Scientist: Which surface does the binder cover on this target, a bacterial DNA-binding transcriptional regulator of the MarR family? The binder is an antibody Fv, and I number each chain sequentially from its first residue.
Target: MTRNDASHAALSDAEELGHEGRAGHEDHAMLKLWLRMLASTTQIEAEIRRRLRERFGISLARFDYMAQLHRYKDGLKMRVLSRYLMVTGGNVTGLTDELEREGMVARAPSPDDRRAWIVSLTPAGRRTFETMASEHEQWILEMFSGLDMKTVKQMHSQLGLLRVHVMRGEAGVEEG
Starting heavy and light chains: VH: EVQLQESGPSLVKPSQTLSLTCSVTGVSITNMFNNWIRKFPGNKFEYMGYIVLGVIIYYNPSLKSRISFTRDTSKNQFYLKLNSVTTEDTATYYCAIRAFRIWGAGTTVTVSS VL: DVVMTQSPVSLPVSLGDQASISCRSSQSLRYNKGNTYLHWFLQKPGQSPKLLIYKVTNRVSGVPDRFSGSGSGTDFTFKISRVEAEDLGVYFCFQTLEYPITFGGGTKLEIK

Here is the predicted structure of the unmutated complex.
């Protein structure tokens, strides 16, 4: 509740976590970190979404779709793409139909599975995405402007360690 | 039922600016590549470029210093300006969308004194 | 720029004949497996261009099956199995792999 930043609950003093005498304030440090990370990423994503709409008239979902295909010039099977975007197969089909009509993507039959389609960016779609991605990078640089490079490197390193820790916790539980 | 129609002057004097409009009905141009192509006498086609997503533009390098594209999605129109025309710009000008599945009928522009 | 070379320039035929048109590109038009960006359109006198075949072999919806395309890499062929009077006009190949988009010089299909 504090914060400040936070918005909730919450952090509102009205229910200033009446638990403070029970376990000490340090019991909430991990949750407060998570809530700050969530608030920070939500703010950054909202700003990116706003700029994509204002600058290009495109949703974050369509930008992310094209970004996944940009990583794989030979394309992706639609079910693999659905998995990367964490959407249902119907949503991927609909978005693919729209992007194909617009000239951004193309479908070809999969050589390994005749019922599957491989989707890739068209040459023009790739050029279009690369233009948007270049501006998107500049927006990130602007939003992070003013942080000294030591701070940036520390945050990057510590978030990397956190990611490994969370993955090991899931994978190493059985062994340890 | 999707239709494209080019409009603008049929005669332009050398050194002036050629301005053309493509009016589109039956589909929104907003997320499509909005293309301009011209055909010279003798059946020689030249791709002029596209505008897509409002601000992303490709110009043929042969025209880059003289050409500009804009659009107005509320009117469902996109526009071509070609500066400093010469008699070599005499051509039939076409607009096209949907990956060249839909073309306008073309408008012939003559550049002459 | 990718140079597109089309032959013949003029193709006189009788109704019912097969017609065959060649298009060659100065570089491969293959983008990836399954996507080669070579296309064909027809322009009849006084009409707008009409796309017939896209990505080498795919007929646009409503295009009769007497029209077909084949080829790969840099060498492509467009065929009409039985020419009808409404097929007369100028046929063009074009590529959309590399920008600027470039066009063949055209093949005029005409009755002999």

Colleague: It covers a patch built from helices, strands and loops, rich in arginine but dotted with greasy residues. The heavy chain sits mostly over target Arg53 to Arg62, Arg101 to Met104 and Arg127 to Met132. The light chain covers target Lys73, Asp74 and the stretch from Arg107 to Arg127. Structures and binding outcomes alike are computed here; none of them has been measured. The starting design is our first baseline.

Scientist: Take light Lys33 to Asn, light Tyr37 to Arg and light Leu97 to Ile. Do they impair binding to the target?

Colleague: Yes, binding is predicted to be strongly impaired, so the baseline stays. In the baseline, light Lys33 packs against target Pro111 and light Tyr37 against target Pro123, which light Leu97 only grazes. The mutant's pose is too uncertain to read new contacts from. Trading an aromatic ring for a charged chain beside a proline may be part of the cost, but the three substitutions can't be separated.

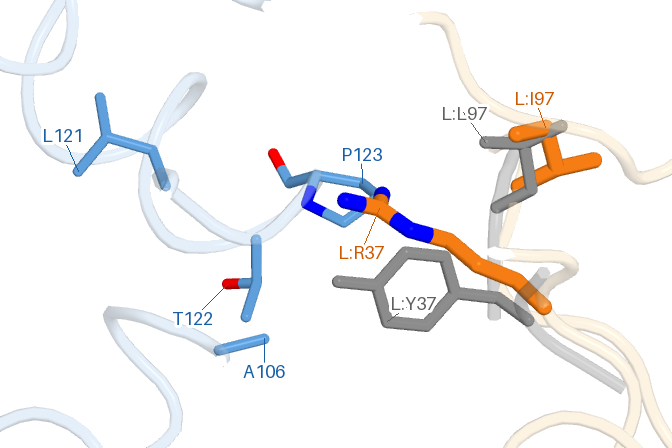
Light Tyr37 to Arg and light Leu97 to Ile near target Thr122 and Pro123, laid onto the earlier design's pose, with old side chains gray, new ones orange and target residues blue. Each close-up shows one of several predicted models, with close polar atoms joined by dashes; the description keeps to bonds found in a majority of the models.

Scientist: Now heavy Leu53 to Tyr, light Asn32 to Trp and light Tyr99 to Glu. How well does this mutant bind?

Colleague: Probably less well than the baseline, which is kept. That isn't obvious from the contacts. Heavy Tyr53 reaches target Phe56, Ile58, Met104, Thr128 and Met132, where Leu53 had only Met104, and light Glu99 forms a salt bridge with target Arg127. But light Trp32 gives up the hydrogen bonds Asn32 made to target Ser120 and the backbone of Lys73, gaining one to the backbone of Asp74. Losing that small polar fit may outweigh the gains, though this is only an inference.

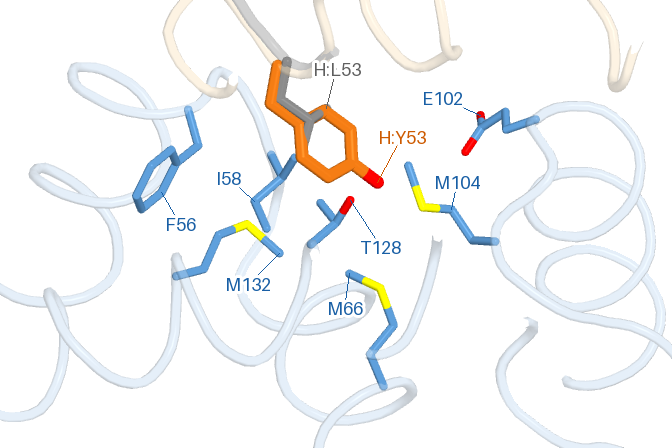
Heavy Leu53 to Tyr beside target Phe56, Met104, Thr128 and Met132.

Scientist: What is the impact of heavy Tyr50 to Asp, light Asn32 to Gln and light Lys33 to Leu on binding strength?

Colleague: Predicted binding strength decreases, and the baseline is unchanged. Heavy Tyr50 lightly touches target Ala124, Arg127 and Thr128; Asp50 has no steady contact. Light Leu33 moves from target Pro111 to Asp74, Ala108 and Ile118. Light Gln32 keeps the hydrogen bond to the backbone of target Lys73 but loses the one to Ser120. Its longer side chain may simply fit that spot less well. Several heavy-chain contacts also disappear, including Phe33 on target Gly103.

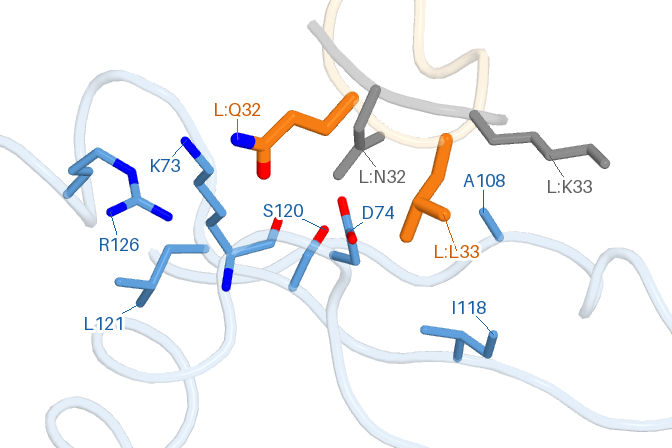
Light Asn32 to Gln and light Lys33 to Leu near target Lys73, Asp74, Ile118 and Ser120.

Scientist: We have to decide which designs to keep. Should heavy Tyr50 to Leu with light Asn32 to Glu bind worse than the baseline?

Colleague: Yes, much worse by prediction, so the baseline carries on. Heavy Tyr50 has only light contacts to lose, whereas light Asn32 bonds to target Ser120 and the backbone of Lys73 and packs on Asp74. No reliable pose emerges for the mutant. One plausible problem is that Glu32 puts a negative charge beside the target's own Asp74.

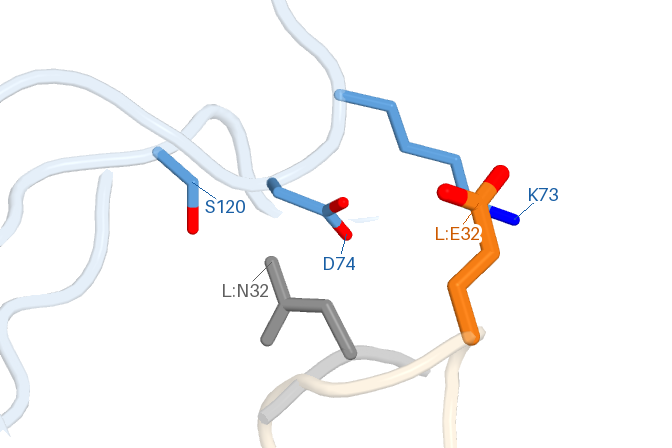
Light Asn32 to Glu near target Lys73, Asp74 and Ser120, laid onto the earlier design's pose.

Scientist: Is binding preserved, improved or reduced with heavy Phe33 to Leu, light Tyr31 to Asp and light Asn35 to Gln?

Colleague: Reduced, and by a large margin in the prediction; the baseline holds. Heavy Phe33 packs on target Gly103, Met104 and Ala124. Light Tyr31 packs on Lys73 and Pro123 and hydrogen-bonds to Arg126, while light Asn35 hydrogen-bonds to Ser120. The mutant's arrangement is unclear. A short acid at light 31 can't replace the packing of a tyrosine ring, which may contribute, but nothing here isolates one change.

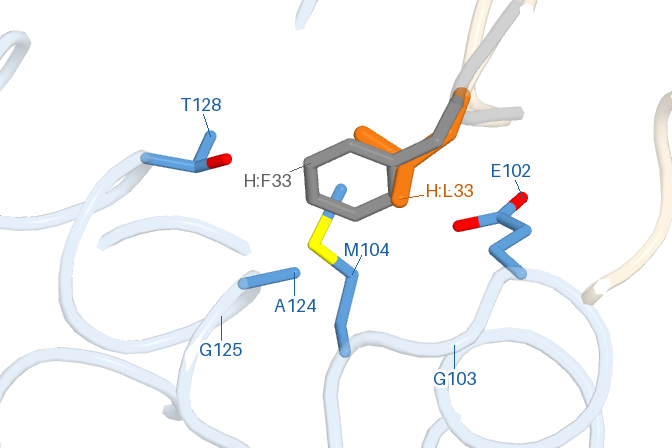
Heavy Phe33 to Leu near target Gly103, Met104 and Ala124.

Scientist: Do heavy Ile56 to Met, heavy Tyr58 to Asp and light Tyr37 to Phe impair binding?

Colleague: Yes, severely, according to the prediction, and the baseline remains. Heavy Ile56 sits on target Phe56, Thr131 and Met132, heavy Tyr58 on Arg127, and light Tyr37 on Pro123. Asp58 might seem a good charge match for Arg127, yet it is smaller than tyrosine and has no ring to lay against the arginine. That may matter, although the mutant's own contacts can't be trusted.

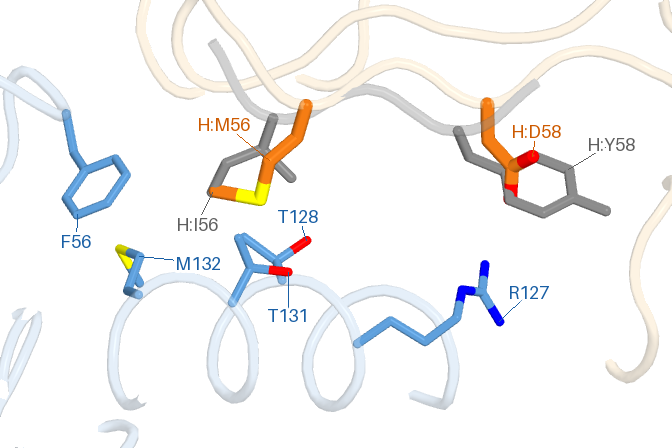
Heavy Ile56 to Met and heavy Tyr58 to Asp near target Phe56, Arg127, Thr131 and Met132.

Scientist: After heavy Tyr50 to Ile and heavy Leu53 to Lys, how well does the binder bind?

Colleague: Probably far less well than the baseline, which we keep. Tyr50 is the lightly touching residue we met earlier, and Leu53 packs on target Met104. The prediction gives no dependable placement for either new side chain. A charged lysine is a poor partner for greasy Met104, so that is a reasonable suspicion, not a proven cause.

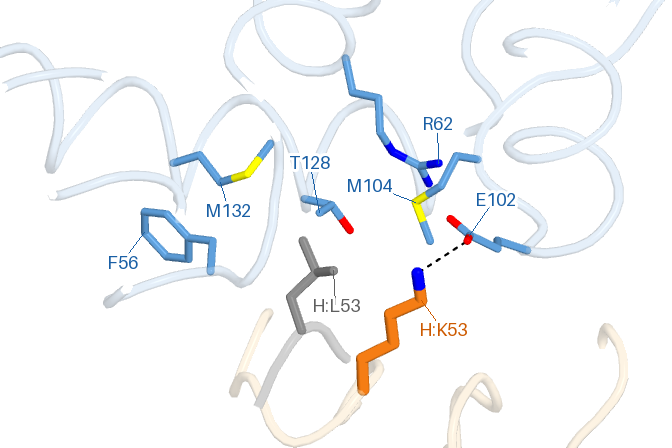
Heavy Leu53 to Lys near target Phe56, Arg62, Met104 and Met132.

Scientist: Identify the impact of heavy Tyr50 to Gly, heavy Ile56 to Val and light Tyr31 to His on binding strength.

Colleague: Binding strength is predicted to drop sharply, leaving the baseline in place. Gly50 removes a whole side chain near target Ala124, Arg127 and Thr128. Val56 is a slightly smaller greasy residue facing target Phe56, Thr131 and Met132, and His31 replaces the tyrosine that touches Lys73, Pro123 and Arg126. Lost bulk is a possible common thread, but the mutant's pose is too uncertain to confirm it.

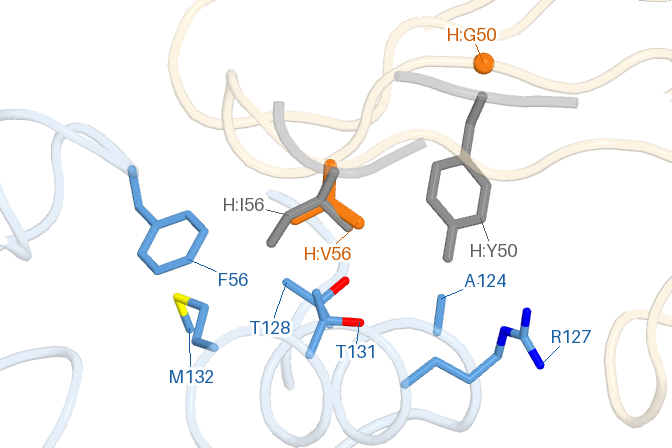
Heavy Ile56 to Val and heavy Tyr50 to Gly near target Phe56, Arg127, Thr131 and Met132, laid onto the earlier design's pose.

Scientist: Should heavy Tyr58 to Trp with light Asn35 to Trp bind worse than the baseline?

Colleague: Yes, far worse in the prediction, and the baseline stands. Heavy Tyr58 packs on target Arg127, and light Asn35 hydrogen-bonds to Ser120. The model doesn't settle on how the mutant sits. At light 35, a bulky tryptophan may not fit where a small amide did, but the heavy-chain change could also be responsible.

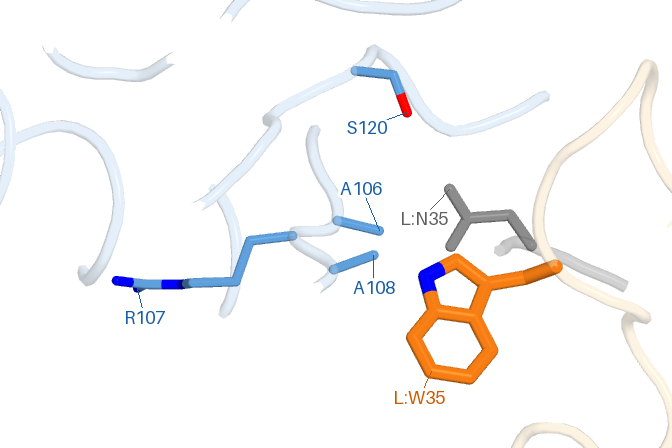
Light Asn35 to Trp near target Arg107, Ala108 and Ser120.

Scientist: With heavy Ile56 to Thr, light Asn32 to Gln and light Lys55 to Asp, is binding preserved, improved or reduced?

Colleague: Reduced, with a large predicted loss; the baseline doesn't move. This time the contacts are readable. Thr56 touches target Thr128 and Thr131 but leaves Phe56 and Met132, perhaps because it is smaller and more polar than isoleucine. Light Gln32 only brushes Lys73 and Asp74, and Asp55 loses the hydrogen bond Lys55 made to the backbone of target Arg107. Light Asn35 also loses its bond to Ser120.

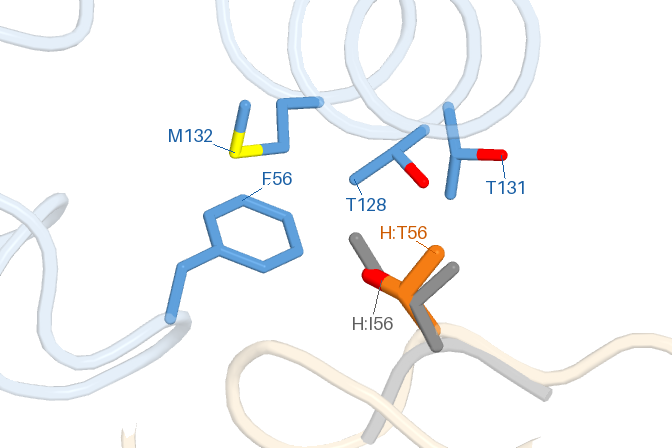
Heavy Ile56 to Thr near target Phe56, Thr128, Thr131 and Met132.

Scientist: Does pairing heavy Phe33 to Ile with heavy Arg98 to Gly impair binding?

Colleague: No, it is predicted to improve binding, so both substitutions enter the baseline. The contact list doesn't explain why: Ile33 keeps target Met104 but loses Gly103 and Ala124, and heavy Leu53 lets go of Met104. Position 98 barely touches target Arg101 before and after. Removing a positive charge near that arginine may ease repulsion, but the two changes were only tried together.

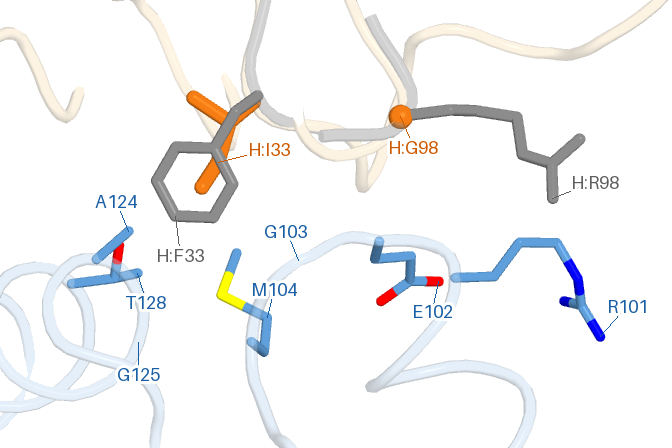
Heavy Phe33 to Ile and heavy Arg98 to Gly near target Arg101, Gly103, Met104 and Ala124.

Scientist: On that new baseline, how well does the binder bind after heavy Asn31 to His, heavy Gly54 to Lys and light Gly34 to Tyr?

Colleague: Probably better than before, and all three are carried forward. Asn31 packed only on target Glu102; His31 also packs on Arg62 and hydrogen-bonds to the backbone of Gly57. Lys54 hydrogen-bonds to the backbone of target Glu54 and packs on Phe56 and Gly57. Light Tyr34 packs on Ala108, Pro111 and Ile118. Both glycines had little or no contact, so the added side chains plausibly help, though their shares are unknown.

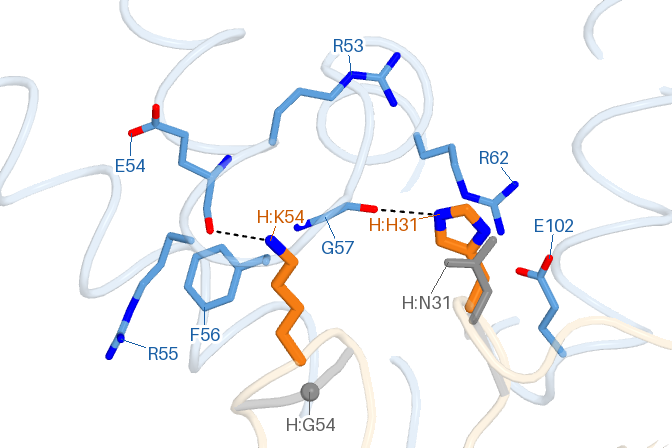
Heavy Asn31 to His and heavy Gly54 to Lys near target Glu54, Phe56, Gly57, Arg62 and Glu102.

Scientist: What do heavy Ile33 to Lys, heavy Val55 to Ala and light Tyr31 to Thr do to binding strength?

Colleague: It decreases greatly in the prediction, and the baseline is untouched. Ile33 now packs on target Gly103 and Met104, Val55 on Arg55 and Phe56, and light Tyr31 on Lys73 and Pro123. The mutant has no trustworthy pose. Putting a charged lysine against Met104 is one likely cost, while the other two substitutions trim away packing.

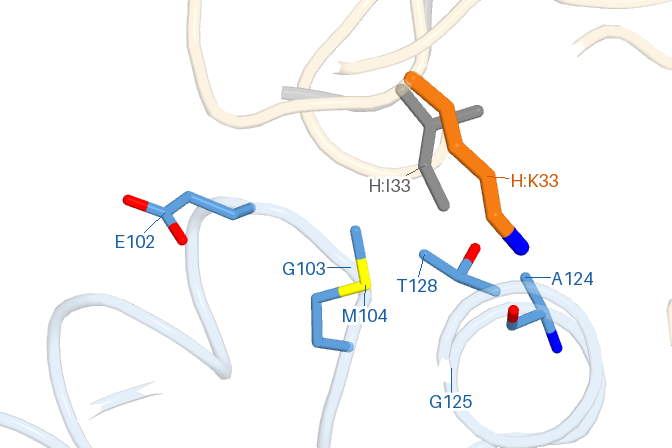
Heavy Ile33 to Lys near target Glu102, Gly103 and Met104, laid onto the earlier design's pose.

Scientist: Would heavy Ile33 to Asp, heavy Val55 to Ile and light Tyr31 to Gln bind worse than the baseline?

Colleague: Yes, worse by prediction, so the baseline is retained. Asp33 loses target Gly103 and Met104 and merely grazes Glu102, a like charge that may be unwelcome. Ile55 keeps Val55's contacts with Arg55 and Phe56. Light Gln31 swaps its packing on Lys73 and Pro123 for a hydrogen bond to the backbone of Leu121, and light Asn32 loses its bond to Ser120.

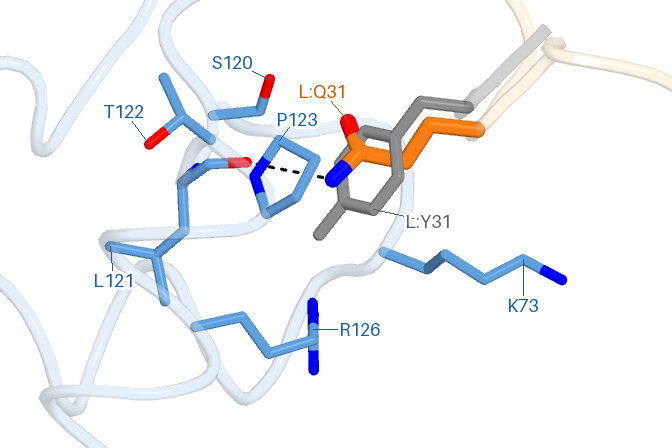
Light Tyr31 to Gln near target Lys73, Leu121, Pro123 and Arg126.

Scientist: And heavy Asn34 to Leu, light Val60 to Ala and light Tyr99 to Thr: improved, reduced or preserved?

Colleague: Improved, by prediction, and all three join the baseline. The contacts don't settle the reason. Heavy 34 and light 60 have no steady target contact before or after, and Thr99 barely touches Arg127, where Tyr99 packed on it and Ala124. Heavy Tyr58 also leaves Arg127. In return, the backbones of light Tyr31 and Leu97 gain hydrogen bonds to target Lys73 and Arg127. A smaller residue at light 99 may allow that shift.

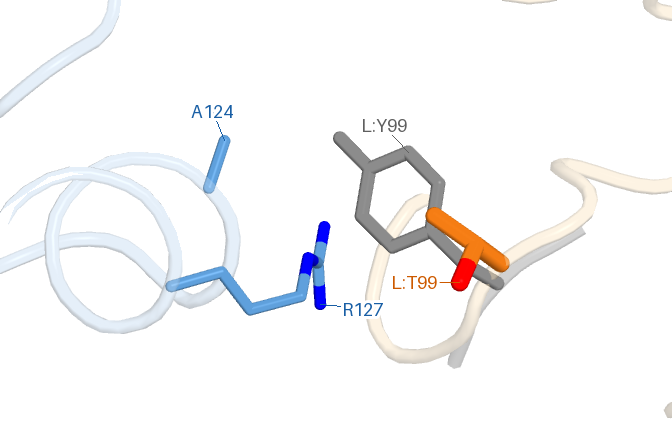
Light Tyr99 to Thr near target Ala124 and Arg127.

Scientist: So which design ends up on top?

Colleague: This last mutant, with all eight accepted substitutions. It is predicted to bind far better than the starting design, and its modelled interface is confident.
Final heavy and light chains: VH: EVQLQESGPSLVKPSQTLSLTCSVTGVSITHMILNWIRKFPGNKFEYMGYIVLKVIIYYNPSLKSRISFTRDTSKNQFYLKLNSVTTEDTATYYCAIGAFRIWGAGTTVTVSS VL: DVVMTQSPVSLPVSLGDQASISCRSSQSLRYNKYNTYLHWFLQKPGQSPKLLIYKVTNRASGVPDRFSGSGSGTDFTFKISRVEAEDLGVYFCFQTLETPITFGGGTKLEIK

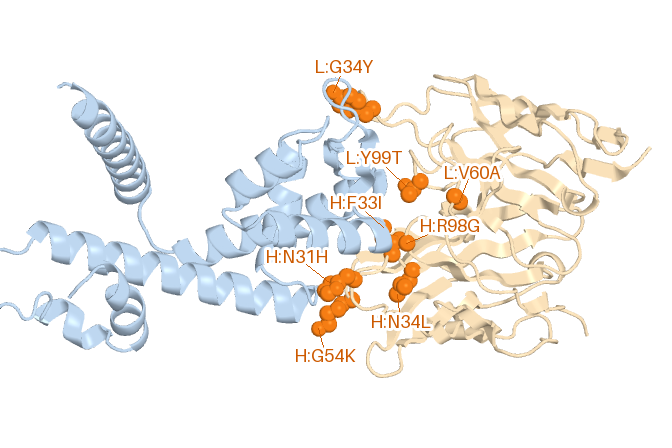
The whole final complex, with the target pale blue, the binder pale orange and the side chains that differ from the start as orange spheres.

Scientist: What does this target want from a binder?

Colleague: Every mutant combined substitutions, so these are tendencies the predictions favor, not isolated effects. On the heavy chain, they favor compact greasy side chains at 33, 53, 55 and 56, facing target Phe56, Met104 and Thr131. Ile33 is favored over the original Phe, while Lys and Asp there appear only in losing mutants. His31 and Lys54 add polar reach to the backbones of target Gly57 and Glu54. Tyr50 is worth keeping: all four replacements sit in losing sets, although its contacts are slight.

On the light chain, keep Tyr31 and Tyr37 around target Pro123, and add Tyr34 over Ala108, Pro111 and Ile118. Keep Asn32 and Asn35, small amides that bond to Ser120, and Lys55, which reaches the backbone of Arg107. At 99, small Thr is favored.

Be wary of acids. This arginine-rich surface seems to invite them, yet every acidic substitution tried falls in a losing mutant, even the one that forms a salt bridge with Arg127. Avoid, too, charge against Met104 and bulk at light 32 or 35.